# Supplementary Note: Sequential Replacements in a Minibinder against a DUF2634 Domain-Containing Protein

The target is a DUF2634 domain-containing protein from Levilactobacillus.

Target sequence: MQWISKKPILSDIQPRVDANTYGKDLKVGFDNDTVFENGDLAIVSGAENFLQTVKTHLMVSNLEYDWGLKEYLPTTTDDQEEFDFNCEELANYLVSDPKIGNTINSLTRLSFDGEVYEVELTADGIDGLATIKFHF

Starting binder sequence: SKKEKLKIASAYAKENIKLTEKKKGPLSKERIEKVYKMVERYVKKGKSLMITMIKAKRFIEYLAQ

Structures and binding effects in this note are all computed; none has been measured, and they should not be taken as experimental results.

## Leu63Gln

The Leu63Gln mutant is predicted to show weaker binding than the incumbent, here the starting design. Leu63, on the binder's third helix, rests against target Glu81; Gln63 hardly meets it. Elsewhere, binder Lys47 loses its salt bridge with target Glu71, and Lys55 its hydrogen bond to that residue's backbone. A plausible reason is that polar Gln replaces a nonpolar contact poorly. The incumbent stays.

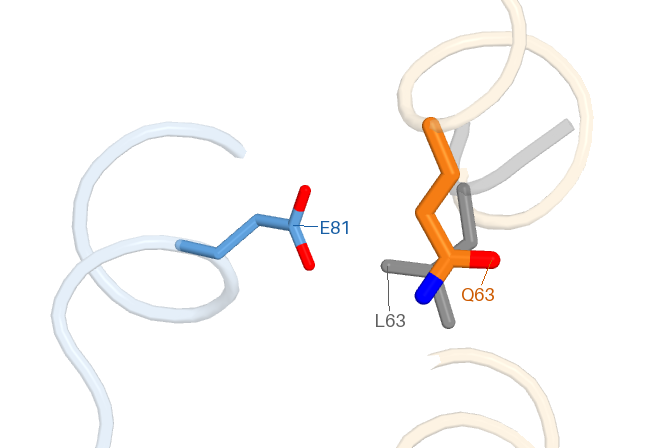
Leu63Gln beside target Glu81, with the old side chain in gray, the new one in orange and the target in blue. Each close-up shows one of several predicted models, with close polar atoms joined by dashes; the description keeps to bonds found in a majority of the models.

## Met38Arg/Tyr62Arg

Met38Arg/Tyr62Arg in the binder, when compared with the incumbent, is predicted to produce far looser binding. Met38, on the second helix, lies against target Glu82, and Tyr62, on the third, against target Phe85. With both replaced by Arg, the model finds no placement it trusts. Losing the aromatic contact between Tyr62 and Phe85 may contribute, but the two replacements are not separated. Neither is kept.

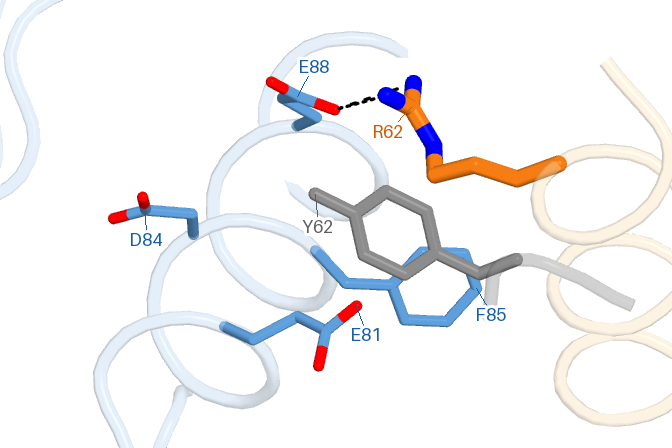
Tyr62Arg, shown with target residues Glu81, Asp84, Phe85 and Glu88.

## Arg41Ala/Tyr42Ser

Once Arg41Ala/Tyr42Ser is in the sequence, affinity is predicted to be lower. Both residues sit on the second helix. Arg41 covers target Thr76 and forms a salt bridge with target Glu82, while Tyr42 makes only slight contact with the target. Ala41 and Ser42 hold no steady contact at all. The loss of a positive charge facing Glu82 probably matters, though the share of each replacement is unknown. The incumbent is unchanged.

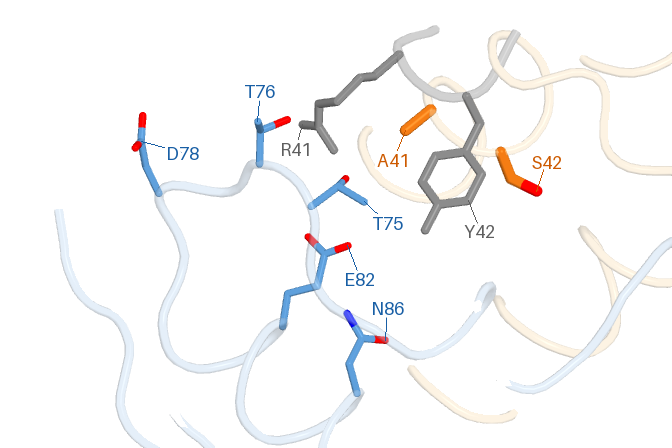
Arg41Ala and Tyr42Ser near target residues Thr75, Thr76, Asp78, Glu82 and Asn86.

## Met38Gly/Lys45Thr

Consider Met38Gly/Lys45Thr, which is predicted to worsen binding. On the second helix, Met38 loses its cover over target Glu82 when it becomes Gly, which has no side chain to offer. Lys45 hydrogen-bonds to the backbone of target Thr75; the shorter Thr45 only grazes that residue. Binder Arg41 gains a salt bridge with target Asp78 and Tyr42 a hydrogen bond to target Asn86, yet the prediction still falls. Shorter side chains probably reach the target less well, but the pair cannot be divided. Both are dropped.

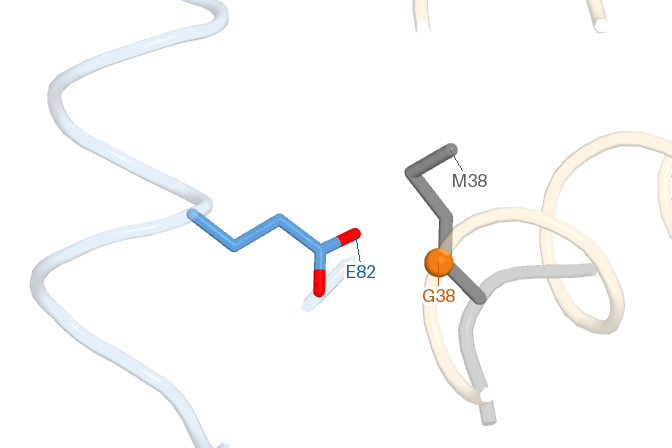
Met38Gly facing target Glu82.

## Arg31Glu

Arg31Glu in the binder is expected to lower affinity for the target by a large margin. Arg31, on the second helix, forms a salt bridge with target Glu81. Glu31 puts a negative charge where the positive one was, and the model no longer settles on a confident placement. Repulsion between like charges is the likely reason. The incumbent keeps Arg31.

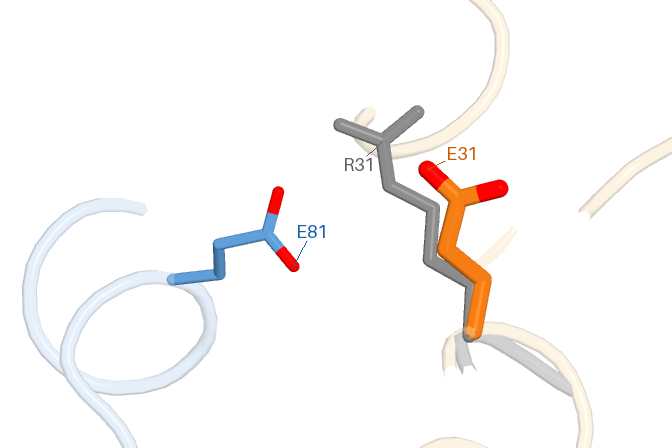
Arg31Glu near target Glu81, with the mutant laid onto the earlier design's pose.

## Lys45Glu

The Lys45Glu mutant is predicted to show stronger binding than the incumbent. Lys45, on the second helix, hydrogen-bonds to the backbone of target Thr75, and Glu45 also hydrogen-bonds to Thr75. Binder Lys55 additionally comes to rest against target Phe85. Thr75 is polar but uncharged, so an acidic partner is plausible here; even so, the contacts change too little to explain the predicted gain fully. Glu45 is carried forward, and this mutant becomes the incumbent.

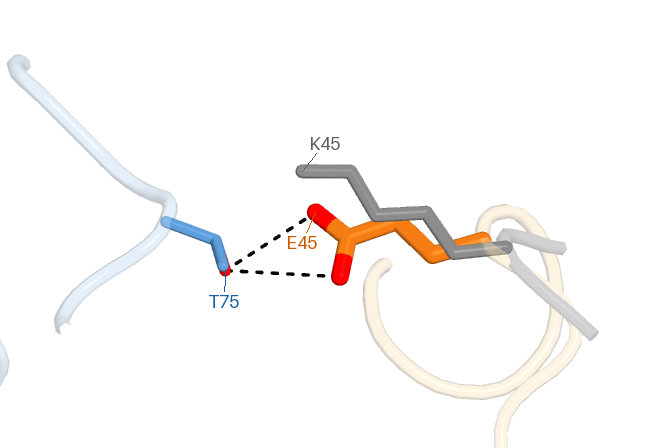
Lys45Glu beside target Thr75.

## Leu63Phe

Leu63Phe in the binder, when compared with the incumbent, is predicted to produce looser binding. Leu63 lies against target Glu81 from the third helix, and Phe63 does the same. The listed contacts therefore do not explain the drop. The larger aromatic ring may simply suit this spot less well, but that is a guess. Leu63 remains.

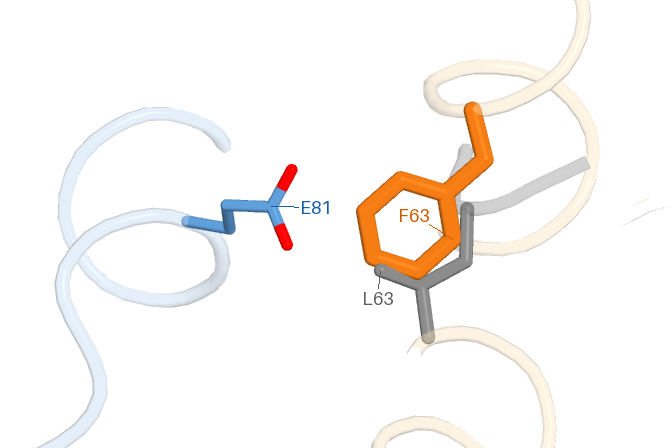
Leu63Phe beside target Glu81.

## Ile51Val/Phe59His

Once Ile51Val/Phe59His is in the sequence, affinity is predicted to be much lower. Both positions are on the third helix. Ile51 rests against target Glu71, and Phe59 spans target Glu81, Glu82 and Phe85. In the mutant, neither Val51 nor His59 has a placement the model trusts. His is more polar than Phe and may be a poorer partner for Phe85, but Val51 could also contribute. The incumbent stands.

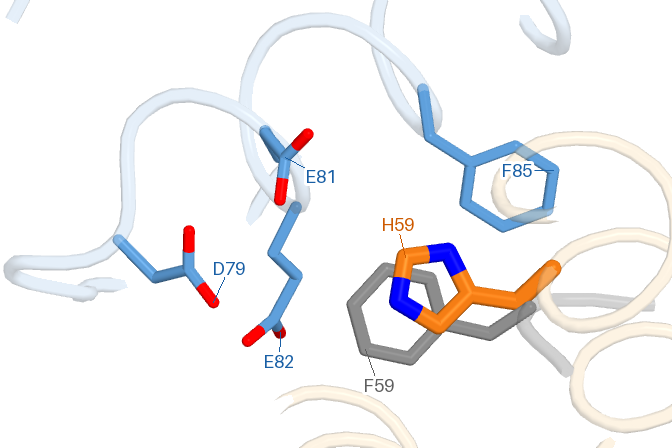
Phe59His among target residues Asp79, Glu81, Glu82 and Phe85.

## Met38Leu

Consider Met38Leu, which is predicted to leave binding about as it was. Met38 lies against target Glu82 from the second helix, and Leu38 keeps that contact. The one listed loss is elsewhere, where binder Lys55 moves off target Phe85. Both side chains are nonpolar and similar in size, which probably explains the near-equivalence. The replacement is not carried forward, so Met38 stays.

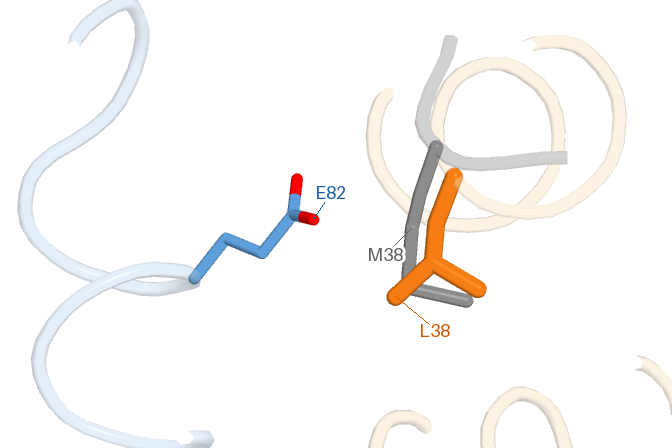
Met38Leu facing target Glu82.

## Arg41Lys

Arg41Lys in the binder is expected to lower affinity for the target. Arg41, on the second helix, covers target Thr76 and pairs with target Glu82. Lys41 keeps the salt bridge but loses the contact with Thr76. Charge alone therefore seems insufficient here; the bulkier end of Arg probably covers more of the surface. The incumbent retains Arg41.

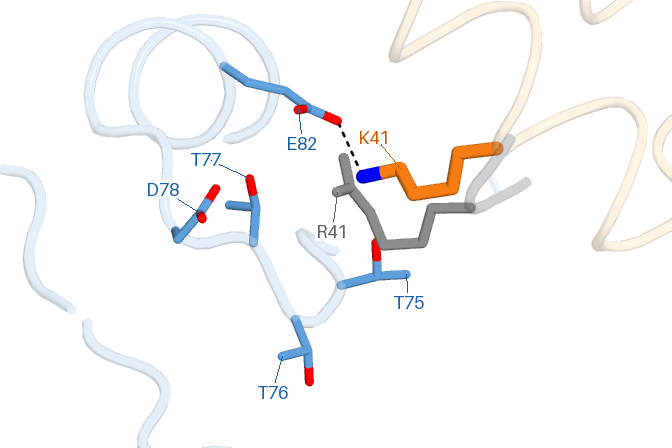
Arg41Lys near target residues Thr75, Thr76, Thr77, Asp78 and Glu82.

## Lys55Gln

The Lys55Gln mutant is predicted to show stronger binding than the incumbent. From the third helix, Lys55 touches target Trp67 and Phe85, hydrogen-bonds to target Asn86 and forms a salt bridge with target Glu89. Gln55 instead lies against target Tyr72 and hydrogen-bonds to target Glu89 and Tyr93. Binder Met38 also reaches Phe85, and Lys47 gains contact with target Glu71 and a hydrogen bond to its backbone. An uncharged polar side chain may suit these mixed polar and aromatic surroundings, even at the price of a salt bridge. Gln55 is carried forward in the new incumbent.

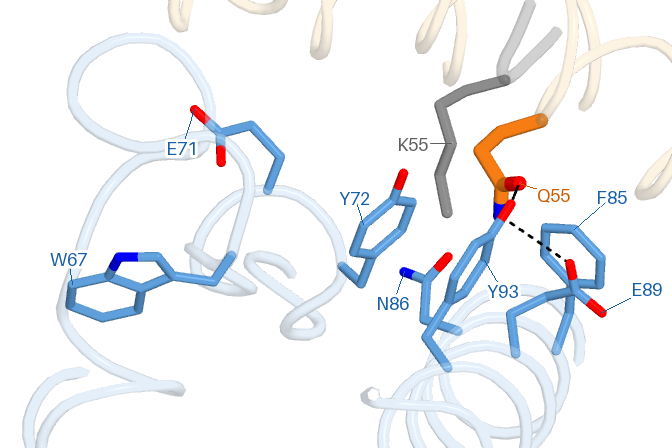
Lys55Gln among target residues Trp67, Glu71, Tyr72, Phe85, Asn86, Glu89 and Tyr93.

## Met38Leu/Lys57Leu

Met38Leu/Lys57Leu in the binder, when compared with the incumbent, is predicted to produce tighter binding. On the second helix, Leu38 keeps the contacts Met38 makes with target Glu82 and Phe85. On the third, neither Lys57 nor Leu57 holds a steady contact with the target. The interface thus does not explain the predicted gain. Met38Leu alone was predicted to be neutral, but in an earlier background with Lys55, so the credit cannot safely be given to Leu57. Both replacements are carried forward, making this mutant the incumbent.

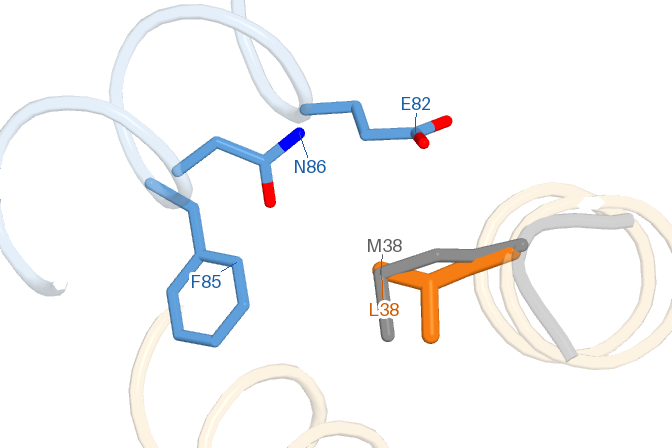
Met38Leu near target residues Glu82, Phe85 and Asn86.

## Lys47Glu

Once Lys47Glu is in the sequence, affinity is predicted to be much lower. Lys47, in the loop between the second and third helices, rests against target Glu71 and hydrogen-bonds to its backbone. Glu47 still touches Glu71, but now two negative charges sit close together. Binder Gln55 also loses its hydrogen bond to target Glu89. Charge repulsion is the likely reason. Lys47 stays.

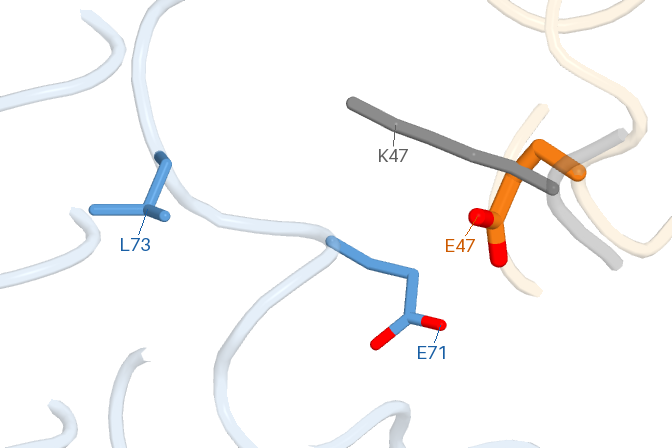
Lys47Glu near target residues Glu71 and Leu73.

## Lys34Tyr/Gln55Lys

Consider Lys34Tyr/Gln55Lys, which is predicted to worsen binding severely. Lys34, on the second helix, forms salt bridges with target Asp79 and Glu81; Gln55, on the third, rests against target Tyr72 and hydrogen-bonds to target Glu89. The model has no trusted placement for the mutant. Tyr34 removes a positive charge facing two acids, a probable cost, while Lys55 undoes a replacement predicted to help. Their separate effects are unresolved, and neither is kept.

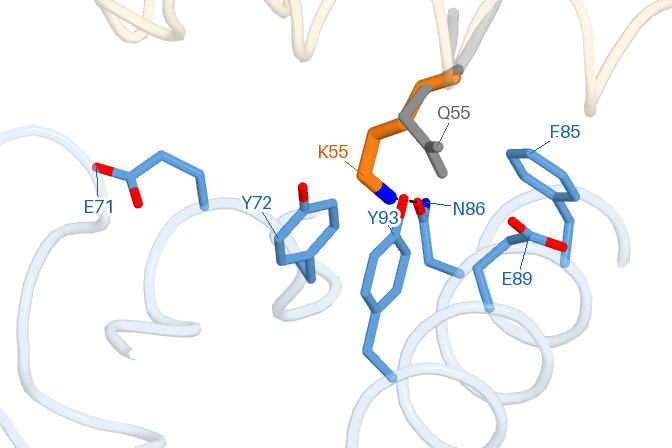
Gln55Lys among target residues Glu71, Tyr72, Phe85, Asn86, Glu89 and Tyr93.

## Gln55Glu

Gln55Glu in the binder is expected to lower affinity for the target. On the third helix, Gln55 lies against target Tyr72 and hydrogen-bonds to target Glu89. Glu55, almost the same size, keeps the contact with Tyr72 but brings a negative charge close to Glu89, and the hydrogen bond is gone. Repulsion is again the likely reason. The incumbent keeps Gln55.

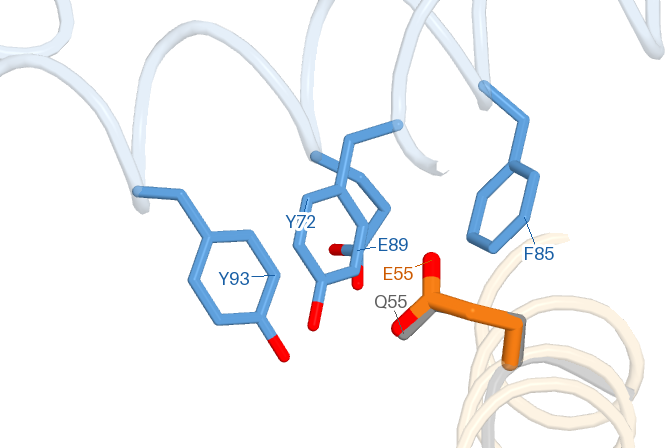
Gln55Glu near target residues Tyr72, Phe85, Glu89 and Tyr93.

## Arg41Val/Ser48Tyr

The Arg41Val/Ser48Tyr mutant is predicted to show far weaker binding than the incumbent. Arg41, on the second helix, covers target Thr76 and pairs with target Glu82; Ser48, in the loop, only brushes target Leu63. The model places neither new side chain with confidence. Val41 cannot form the salt bridge, a probable cost, though Tyr48 may add to it. Both are dropped.

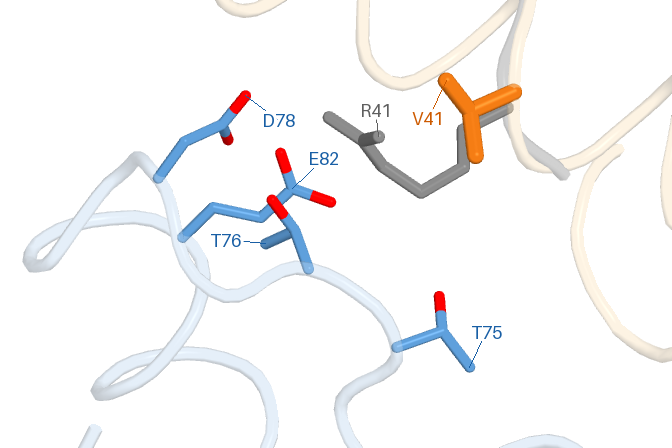
Arg41Val near target residues Thr75, Thr76, Asp78 and Glu82, with the mutant laid onto the earlier design's pose.

## Phe59Ile

Phe59Ile in the binder, when compared with the incumbent, is predicted to produce far looser binding. Phe59, on the third helix, spans target Glu81, Glu82 and Phe85. Ile59 keeps only Phe85. The smaller, non-aromatic side chain probably covers too little of this surface. Phe59 stays.

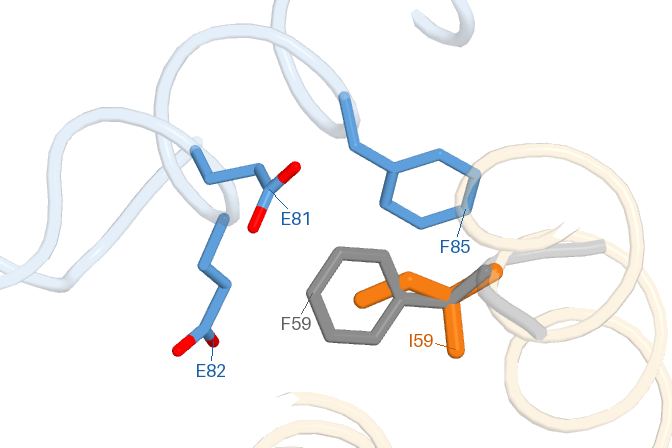
Phe59Ile near target residues Glu81, Glu82 and Phe85.

## The Final Design

The best design overall is the Met38Leu/Lys57Leu mutant, which also carries Lys45Glu and Lys55Gln. It is predicted to bind far more strongly than the starting design, and its interface is modelled with confidence.

Final binder sequence: SKKEKLKIASAYAKENIKLTEKKKGPLSKERIEKVYKLVERYVKEGKSLMITMIQALRFIEYLAQ

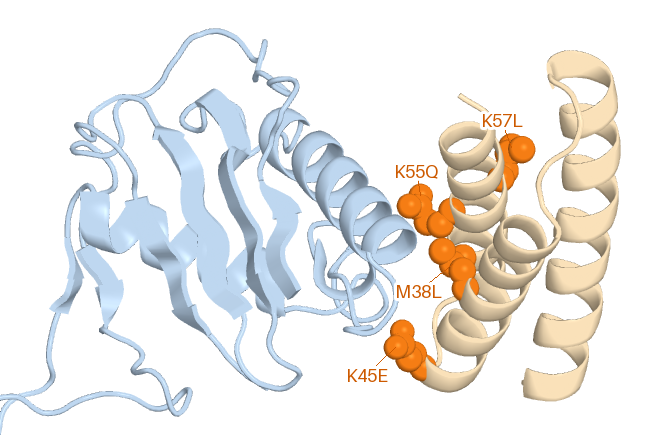
The whole final complex, with the target in pale blue, the binder in pale orange and the side chains that differ from the start as orange spheres.

## What This Target Wants from a Binder

The predictions favor positive charge against the target's acidic surface, placed precisely. Binder Arg31 faces target Glu81, and Lys47 meets target Glu71; reversing either charge is predicted to be very costly. Position 41 favors Arg over even Lys. Lys34, facing target Asp79 and Glu81, looks worth keeping, though it was replaced only alongside another residue. Arg58, which pairs with target Glu89 in the final model, was never varied.

Nonpolar and aromatic side chains work alongside these charges. Phe59 is favored, probably for its broad contact with target Glu81, Glu82 and Phe85, and Leu63 is favored over both Gln and Phe. Position 38 accepts Met or Leu. Tyr62 and Ile51 probably belong to this group, but their replacements came only in pairs.

More positive charge is not always better. Position 45 favors Glu, beside target Thr75, and position 55 favors neutral Gln over Lys or Glu. Leu57 accompanies a predicted gain that remains unassigned. The patterns to avoid are binder acids near target Glu71, Glu81 or Glu89, and trimming the side chains at positions 41 and 59.